# Reading a CdiI binding surface through minibinder mutants

The surface of Pseudomonas aeruginosa CdiI covered by this 84-residue minibinder combines strands and loops. The strands present aromatic rings and small nonpolar side chains, while the loops contribute a leucine set among acidic residues, a tyrosine and an arginine.

Target sequence: MPERVGLSGWAWRSSSPVAVISRSLDEMVGICGDFELSEDGLDEFHFAVYRYVGKYFLLLRYFNYPGEGDVFMHDGEFDSEALFGFLSGIGLSESDVSWMLREGNG

Starting binder: GPIIVYVIAPFPGDPDSNEKVLILYDVYRNGEFILSLPDPVPAKPQTIRERIQLNKIKETDEIIVKVSVLTQDGKKEQIAEFKN

Co-folded model of the target and the binder:
């Protein structure tokens, strides 16, 4: 079960997008609960950070962007099984993913 | 007040390919990388036109937005660069 954790240890410079979720913010709140608010000196954003199977997952959505919900992982941690297990654990499915990294050709 | 950086870039996908790409907007403030904003490429081939709205920017800040394409195999290529 993914565990909600804080943002303070997130390694922004060594994280990358791994998936894009086609749900609106209101839909995401209905599925996996309220998001926290923060800012990075440029903009305000909604976020949730989870720990699951020894990996960290950031759900991120900037306030003033007409964007999708984004999923970030720390560089080198991407694993499609872990990602789908995480998504399932917070109430999402493959049908909610509009873009994601492909599981390794290497 | 907010600062808007306008981005105009050619369609980065291949209309003859099923390869999905993600557009990344890497934002630099005064030469320092701050964040990366991912955005899916539109389903229809069209010129990319985005307004990157940034709040809490000082008038003296130099903002550069680098536009890159990320393929599903993880390769990233810069295709454009804009500044405020």
């Amino acid at each position: 079960m993914p565990e909600r954790v804080g943002l303070s240890g997130w390694a922004w410079r060594s994280s990358s997008p791994v998936a894009v979720i086609s749900r609106s913010l209101d839909e995401m709140v209905g599925i996996c609960g309220d998001f926290e608010l923060s800012e990075d000196g440029l903009d305000e954003f909604h976020f949730a950070v989870y720990r699951y199977v020894g990996k960290y997952f950031l759900l991120l959505r900037y306030f003033n962007y007409p964007g999708e919900g984004d999923v970030f992982m720390h560089d080198g941690e991407f694993d499609s099984e872990a990602l789908f297990g995480f998504l399932s654990g917070i109430g999402l499915s493959e049908s909610d993913v509009s873009w994601m990294l492909r599981e390794g050709n290497g | 007040g907010p600062i808007i950086v306008y981005v105009i870039a050619p369609f980065p996908g291949d209309p003859d390919s099923n390869e999905k790409v993600l557009i990344l907007y890497d934002v630099y403030r005064n030469g320092e990388f701050i964040l990366s904003l991912p955005d899916p490429v539109p389903a229809k081939p069209q010129t990319i036109r985005e307004r990157i709205q940034l709040n809490k920017i000082k008038e003296t800040d130099e903002i550069i937005v680098k536009v890159s394409v990320l393929t599903q195999d993880g390769k990233k290529e810069q295709i454009a660069e804009f500044k405020n």

In the starting design, the binder's strand 3 lay against target Pro17, Val20, Tyr62 and Phe72. Several binder side chains gathered around target Leu42, and others met Trp99 and Arg102 near the target's C-terminus.

All structures, and all judgments of stronger, weaker or unchanged binding, were computed rather than measured. Each mutant was built on and compared with the baseline, meaning the best design up to that point. Swaps always refer to the binder.

## 1. V21L

The strand 2 swap V21L was predicted to be harmless but brought no gain, so the baseline stood. Valine and the longer leucine both merely grazed target Trp99. Elsewhere, binder Asp73 gained a salt bridge to target Arg102, while binder Ile52 lost its packing against target Tyr65.

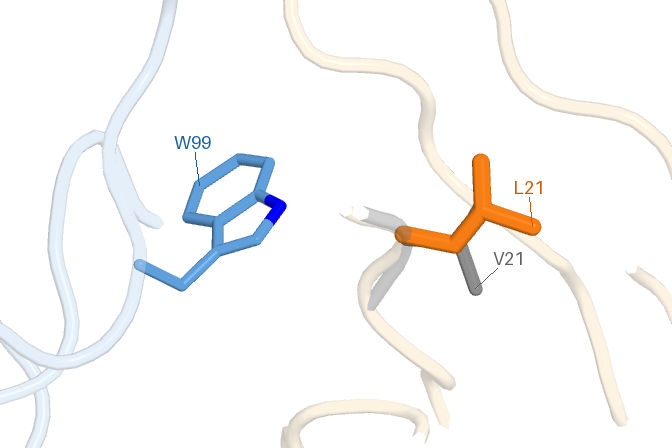
V21L beside target Trp99, with the old side chain in gray, the new one in orange and the target in blue. Dashes in these pictures mark polar contacts in a single prediction; a bond that most other predictions lack is treated as absent in the text.

## 2. Q72D

With the loop swap Q72D, the mutant was expected to be a weaker binder and was dropped. Binder Gln72 had rested against target Trp99 and Arg102 and hydrogen-bonded to the target backbone at Met100 and Arg102. Aspartate is shorter and lacks an amide to donate a hydrogen bond. That may explain the loss, though the mutant could not be placed reliably on the target.

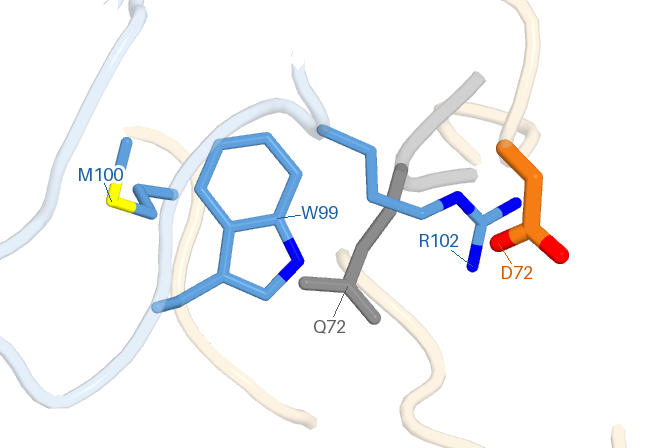
Q72D laid onto the earlier design's pose, with target Trp99, Met100 and Arg102.

## 3. L54I and T71V

Together, L54I in strand 4 and T71V in strand 5 were computed to be unfavorable, and neither was kept. Binder Leu54 had leaned on target Leu42, while binder Thr71 only brushed target Trp99 and Leu101. One swap moved a side-chain branch and the other removed a hydroxyl, but the resulting complex was uncertain and neither can be singled out.

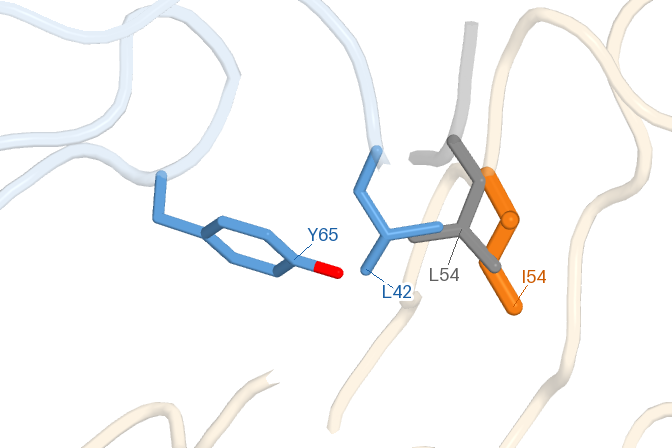
L54I with target Leu42 and Tyr65.

## 4. D39H

D39H, in strand 3, was predicted to be highly advantageous and became the baseline. The aspartate had made no lasting contact, whereas histidine hydrogen-bonded to target Glu68. Replacing a negative charge with a hydrogen-bond donor near an acid probably helped. Farther away, binder Gln72 and Gly74 gained backbone hydrogen bonds to target Glu103, although binder Ile52 and Lys56 lost some packing.

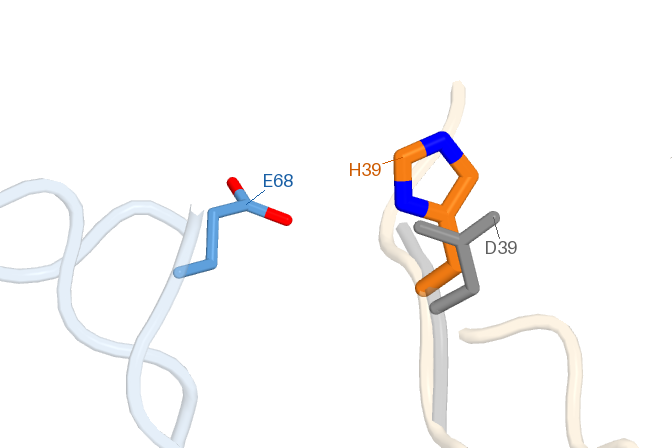
D39H with target Glu68.

## 5. E50P

By the model, E50P in strand 4 made the design far less likely to bind, and it was discarded. The glutamate had only skimmed target Tyr65, and proline found no steady partner, so direct contacts explain little. Proline restricts the backbone and lacks the amide hydrogen used in strand pairing, so it may have disturbed the binder's own sheet.

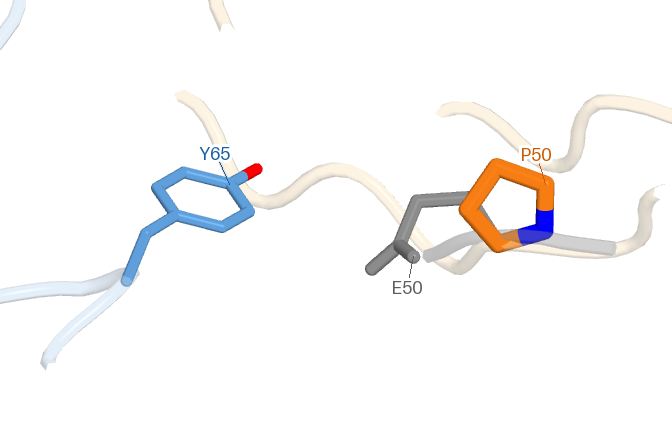
E50P with target Tyr65.

## 6. P40V

The strand 3 swap P40V was predicted to be harmful, so proline stayed. Its ring had sat against target Val20, Glu68 and Trp99. Valine kept Val20 and Trp99 but traded Glu68 for target Ser98, and nearby binder Pro38 came away from target Pro17. Here, proline's rigidity perhaps held the strand in a shape that suited the surface.

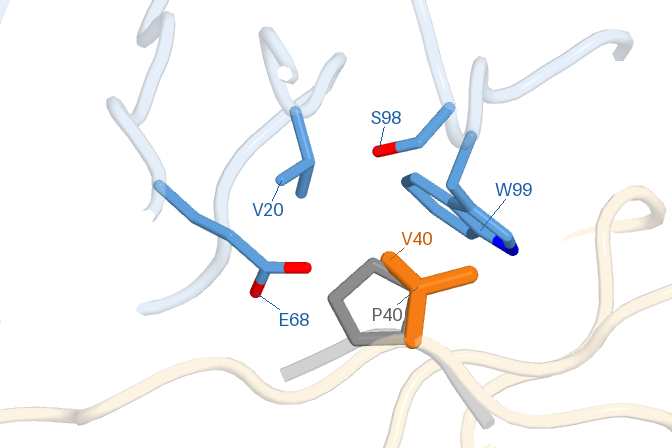
P40V among target Val20, Glu68, Ser98 and Trp99.

## 7. V21L and K56E

Combining V21L in strand 2 with the loop swap K56E gave a mutant expected to be a weaker binder, and it was set aside. Binder Leu21 again hardly reached target Trp99. Binder Lys56 had formed a salt bridge with target Glu39, and glutamate put two negative charges close together instead. Since V21L alone had been neutral on the earlier baseline, the charge reversal was the likelier cause.

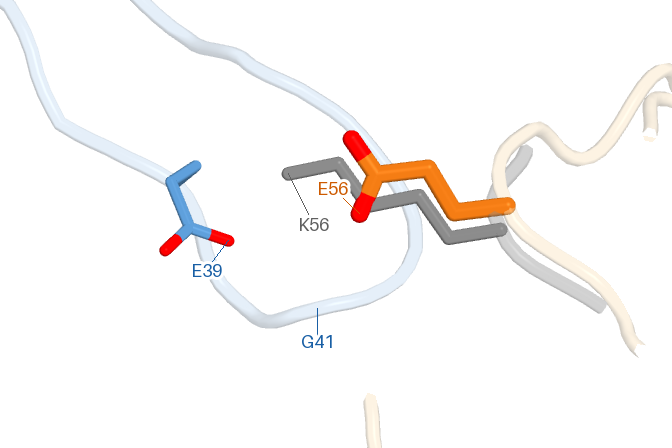
K56E with target Glu39 and Gly41.

## 8. I34A

Trimming a strand 3 side chain with I34A was predicted to be tolerated, leaving the baseline unchanged. Binder Ile34 had touched target Leu42 at the start, but it held no steady contact in this baseline, and neither did alanine. There was apparently little to lose.

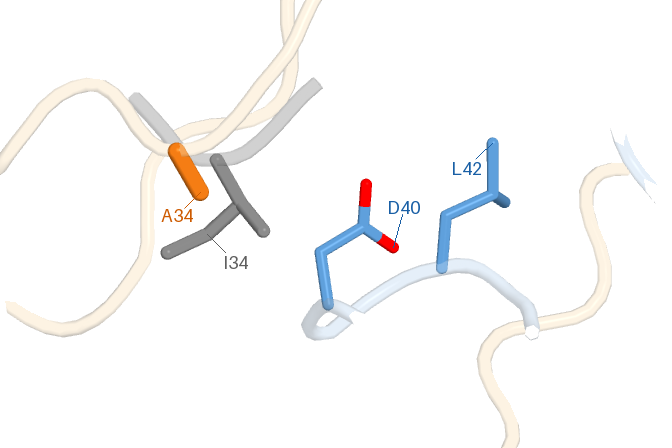
I34A with target Asp40 and Leu42.

## 9. Q72E

The loop swap Q72E was computed to be strongly unfavorable and was rejected. Glutamate preserved the backbone pairing with target Arg102 and Glu103 and still lay against Arg102, but it lost the packing against target Trp99 and the hydrogen bond to the backbone of target Met100. Glutamine and glutamate are almost the same size, which points to the exchange of a neutral hydrogen-bond donor for a charged acceptor.

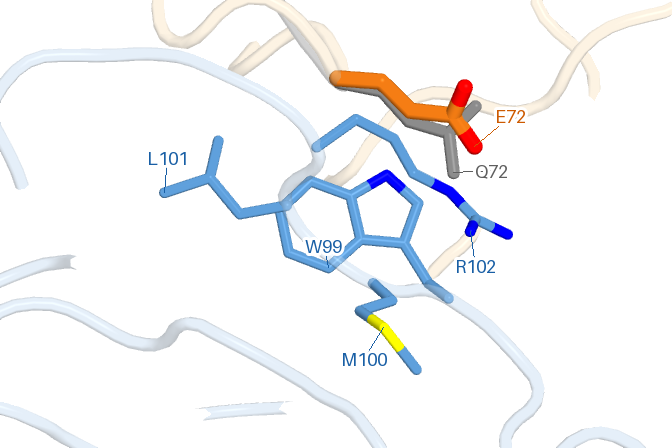
Q72E beside target Trp99, Met100, Leu101 and Arg102.

## 10. E50I

E50I, in strand 4, was predicted to be damaging and went no further. Isoleucine settled against target Tyr65, which glutamate had scarcely reached, and binder Tyr25 and Pro38 also gained contacts with that tyrosine. These additions do not explain the result. With both proline and isoleucine faring worse, the glutamate may have served the binder's own structure.

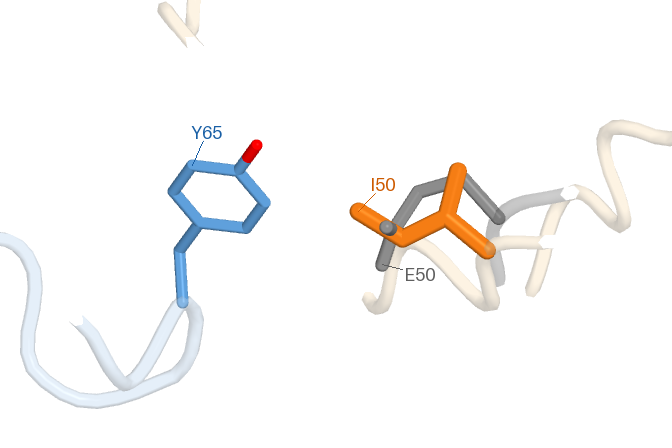
E50I with target Tyr65.

## 11. P38M

The strand 3 mutant P38M was about as likely to bind as the baseline, by the model, and was not adopted. Methionine retained proline's contacts with target Pro17, Asp70 and Phe72 and also reached target Val20. This largely nonpolar patch seemed to have room for a longer hydrophobic side chain without rewarding it.

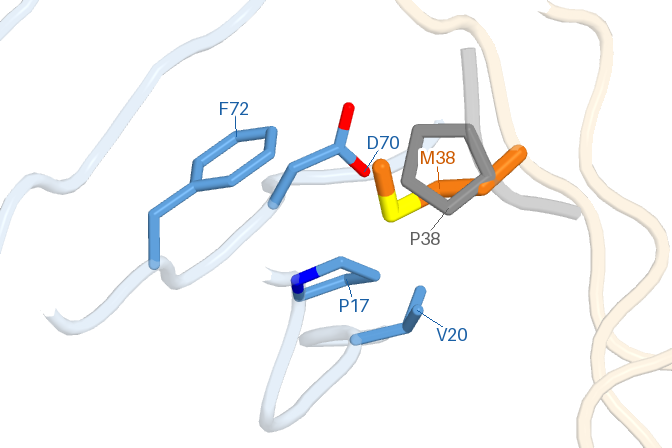
P38M among target Pro17, Val20, Asp70 and Phe72.

## 12. P38K

At the same position, P38K was predicted to be very harmful, and proline remained. No dependable arrangement of the complex emerged, so lysine's contacts are unknown. Because the similarly long methionine had been accepted, the likely problem was placing a charge against target Pro17 and Phe72, even with the target's acidic Asp70 nearby.

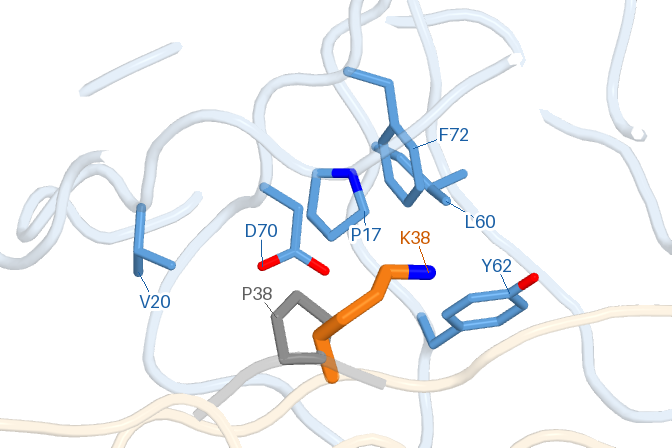
P38K with target Pro17, Val20, Leu60, Tyr62, Asp70 and Phe72.

## 13. L35F

L35F, in strand 3, was computed to be neutral and was not carried forward. Like leucine, phenylalanine lay against target Leu42 and Tyr62, while binder Leu37 lost its own contact with that tyrosine. The larger ring appeared to do much the same job as the side chain it replaced.

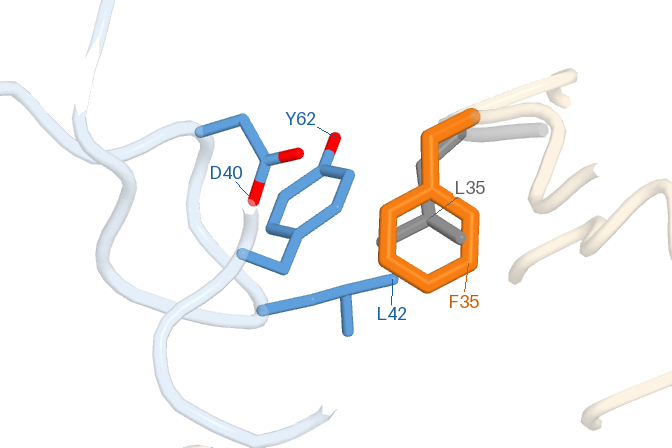
L35F with target Asp40, Leu42 and Tyr62.

## 14. L35Y and L37I

The strand 3 pair L35Y and L37I was predicted to be tolerated, without displacing the baseline. Binder Tyr35 kept leucine's contacts with target Leu42 and Tyr62 and extended to target Asp40 and Asp43. Binder Ile37 held on to target Tyr65 but not Tyr62, and binder Gln53 picked up target Asn64. The gains and the loss may have offset each other, or simply mattered little.

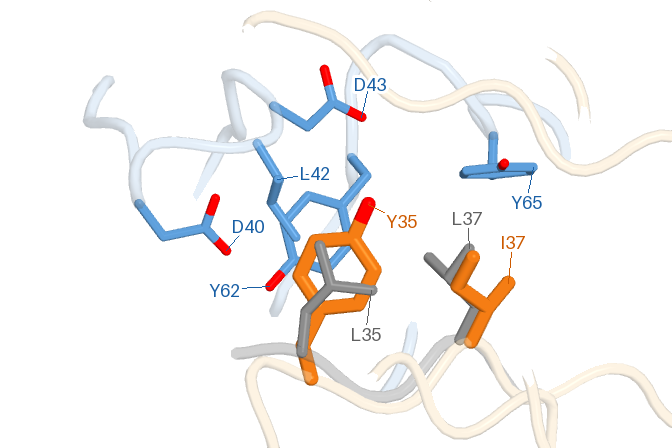
L35Y and L37I with target Asp40, Leu42, Asp43, Tyr62 and Tyr65.

## 15. N55P and Q72E

Two loop swaps, N55P and Q72E, left the design less likely to bind, by the model, and both were dropped. Binder Asn55 had paired its backbone with that of target Leu42. Proline rested against target Asp43 instead, and binder Lys56 took over the pairing. Binder Glu72 kept target Trp99 this time but again missed the bond to target Met100, while binder Gly74 lost its bond to target Glu103. Q72E could account for the decline, though N55P was not tested alone.

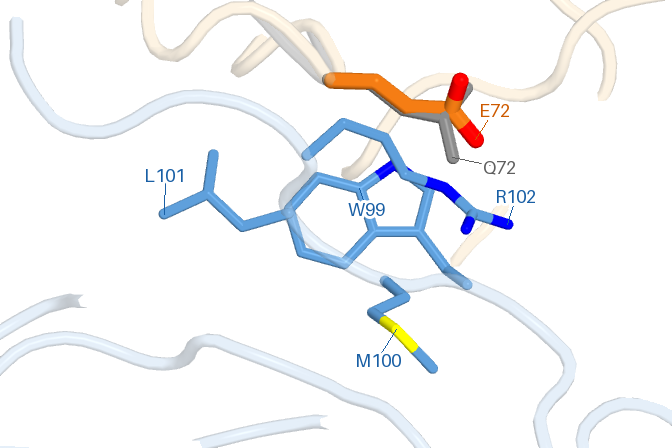
Q72E with target Trp99, Met100, Leu101 and Arg102.

## 16. L35K and S36T

With L35K and S36T in strand 3, the mutant was expected to be a much stronger binder, and it became the baseline. Binder Lys35 gave up leucine's contact with target Leu42 but kept target Tyr62 and formed salt bridges with target Asp40 and Asp43. Lysine suits such a site, since its hydrocarbon stem can lie along a ring while its charged tip reaches acids.

Binder Thr36 nestled against target Pro17, whereas serine had only brushed target Tyr62 and Phe72. Binder Lys20 and Asn55 added backbone hydrogen bonds, though binder Lys56 lost its salt bridge. The swaps arrived together, so the credit belongs to the pair.

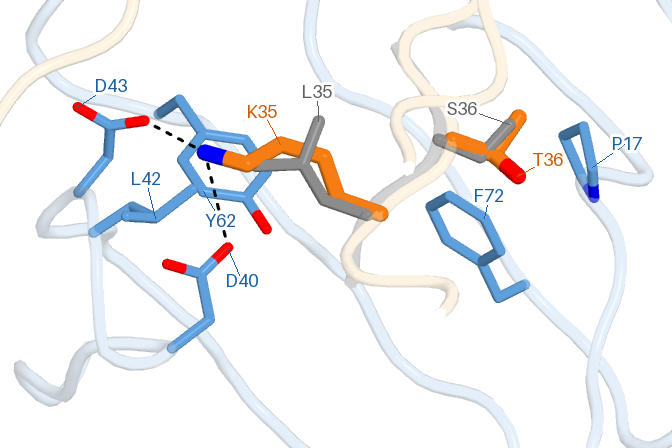
L35K and S36T with target Pro17, Asp40, Leu42, Asp43, Tyr62 and Phe72.

## 17. K20G and K35Y

K20G in strand 2 and K35Y in strand 3 were jointly predicted to be severely damaging, so both lysines stayed. Binder Gly20 preserved the backbone hydrogen bond to target Trp99. Binder Tyr35 met target Leu42 and Tyr62 but forfeited the salt bridges, and binder Thr36 slipped off target Pro17. The lost charge pairing is a plausible cause, although a flexible glycine could also have loosened strand 2.

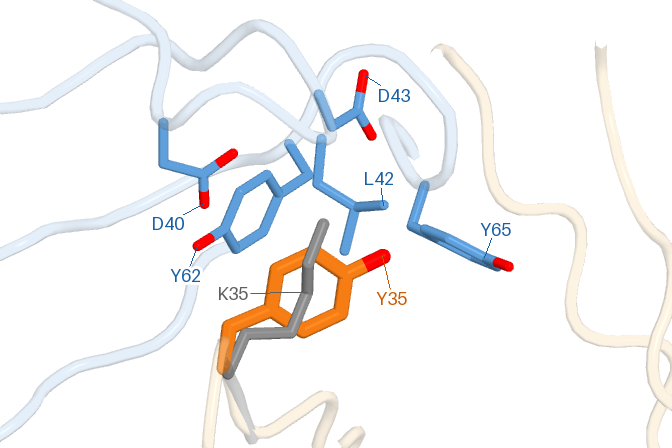
K35Y with target Asp40, Leu42, Asp43, Tyr62 and Tyr65.

## 18. T36W

The strand 3 swap T36W was computed to be unfavorable and was not retained. Tryptophan kept threonine's contact with target Pro17, added target Phe72 and hydrogen-bonded to the backbone of target Ser15. However, binder Lys20 lost its backbone bond to target Trp99. The bulky ring may have made its local contacts at the expense of the fit elsewhere.

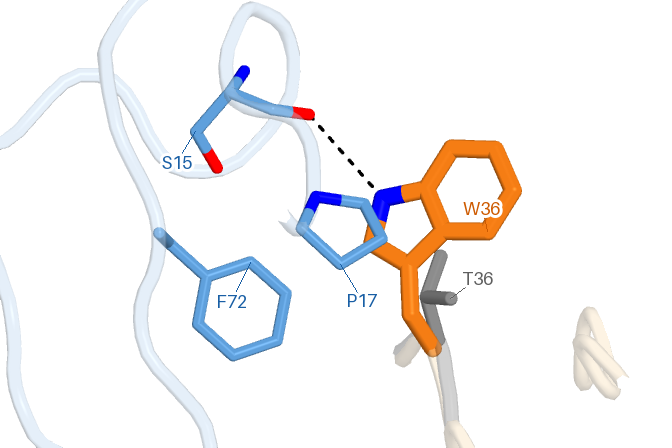
T36W with target Ser15, Pro17 and Phe72.

## 19. I57A

The loop swap I57A was predicted to be helpful and was carried forward. Isoleucine had pressed against target Leu42, which alanine scarcely reached. Binder Lys35 and Leu54 now met that leucine instead, and binder Arg29 gained a hydrogen bond to the backbone of target Gly41, while binder Asn55 lost one to target Asp43. Removing bulk may have let the neighboring side chains settle around the target loop.

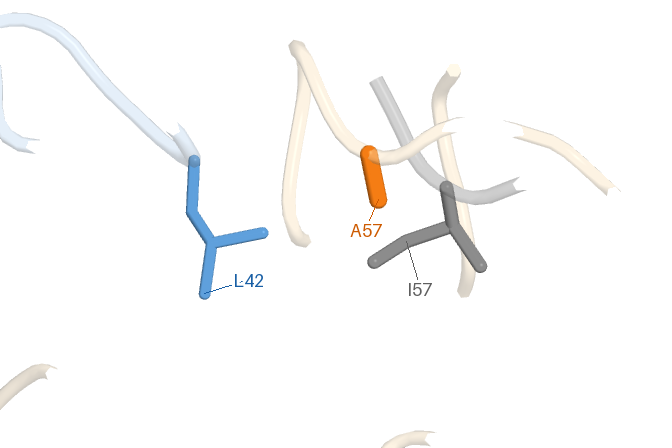
I57A with target Leu42.

## The resulting design

The best design overall was mutant 19, carrying L35K, S36T, D39H and I57A. It was expected to be a far stronger binder than the start, and its interface was modelled with confidence.

Final binder: GPIIVYVIAPFPGDPDSNEKVLILYDVYRNGEFIKTLPHPVPAKPQTIRERIQLNKAKETDEIIVKVSVLTQDGKKEQIAEFKN

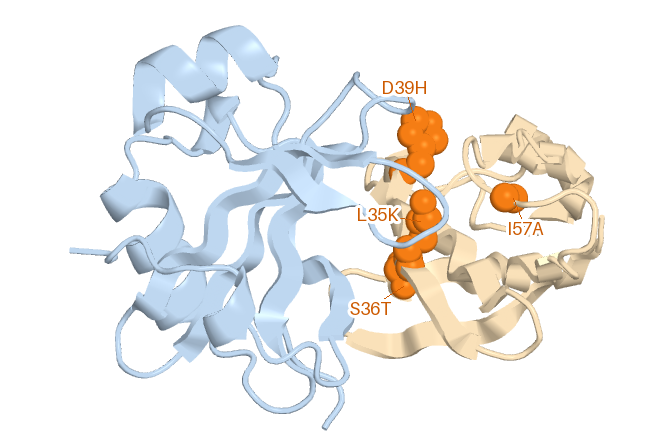
The whole final complex, with the target in pale blue, the binder in pale orange and the side chains that differ from the start as orange spheres.

## What CdiI wants from a binder

At the target's acidic loop, the predictions favor positive charge alongside nonpolar packing. That means lysine at binder position 35 for target Asp40 and Asp43, and at position 56 for target Glu39. Around target Leu42, they favor binder Leu54 and Arg29 with a small side chain at position 57.

Along the binder's strand 3, the preference is for threonine at 36, a nonpolar residue such as proline or methionine at 38, and proline at 40, together covering target Pro17, Val20, Phe72 and Trp99. Histidine is strongly favored over aspartate at 39. Its bond to target Glu68 did not persist in the final model, so removing the acid may have been the important part. Binder position 72 calls for glutamine, which can lie against target Trp99 while bonding to the backbone of target Met100.

The predictions argue against acids at binder positions 39 and 72, and probably 56, as well as lysine at 38, tryptophan at 36, and proline or isoleucine at 50. They favor matching each patch's charge and shape over simply enlarging side chains to touch more of the target.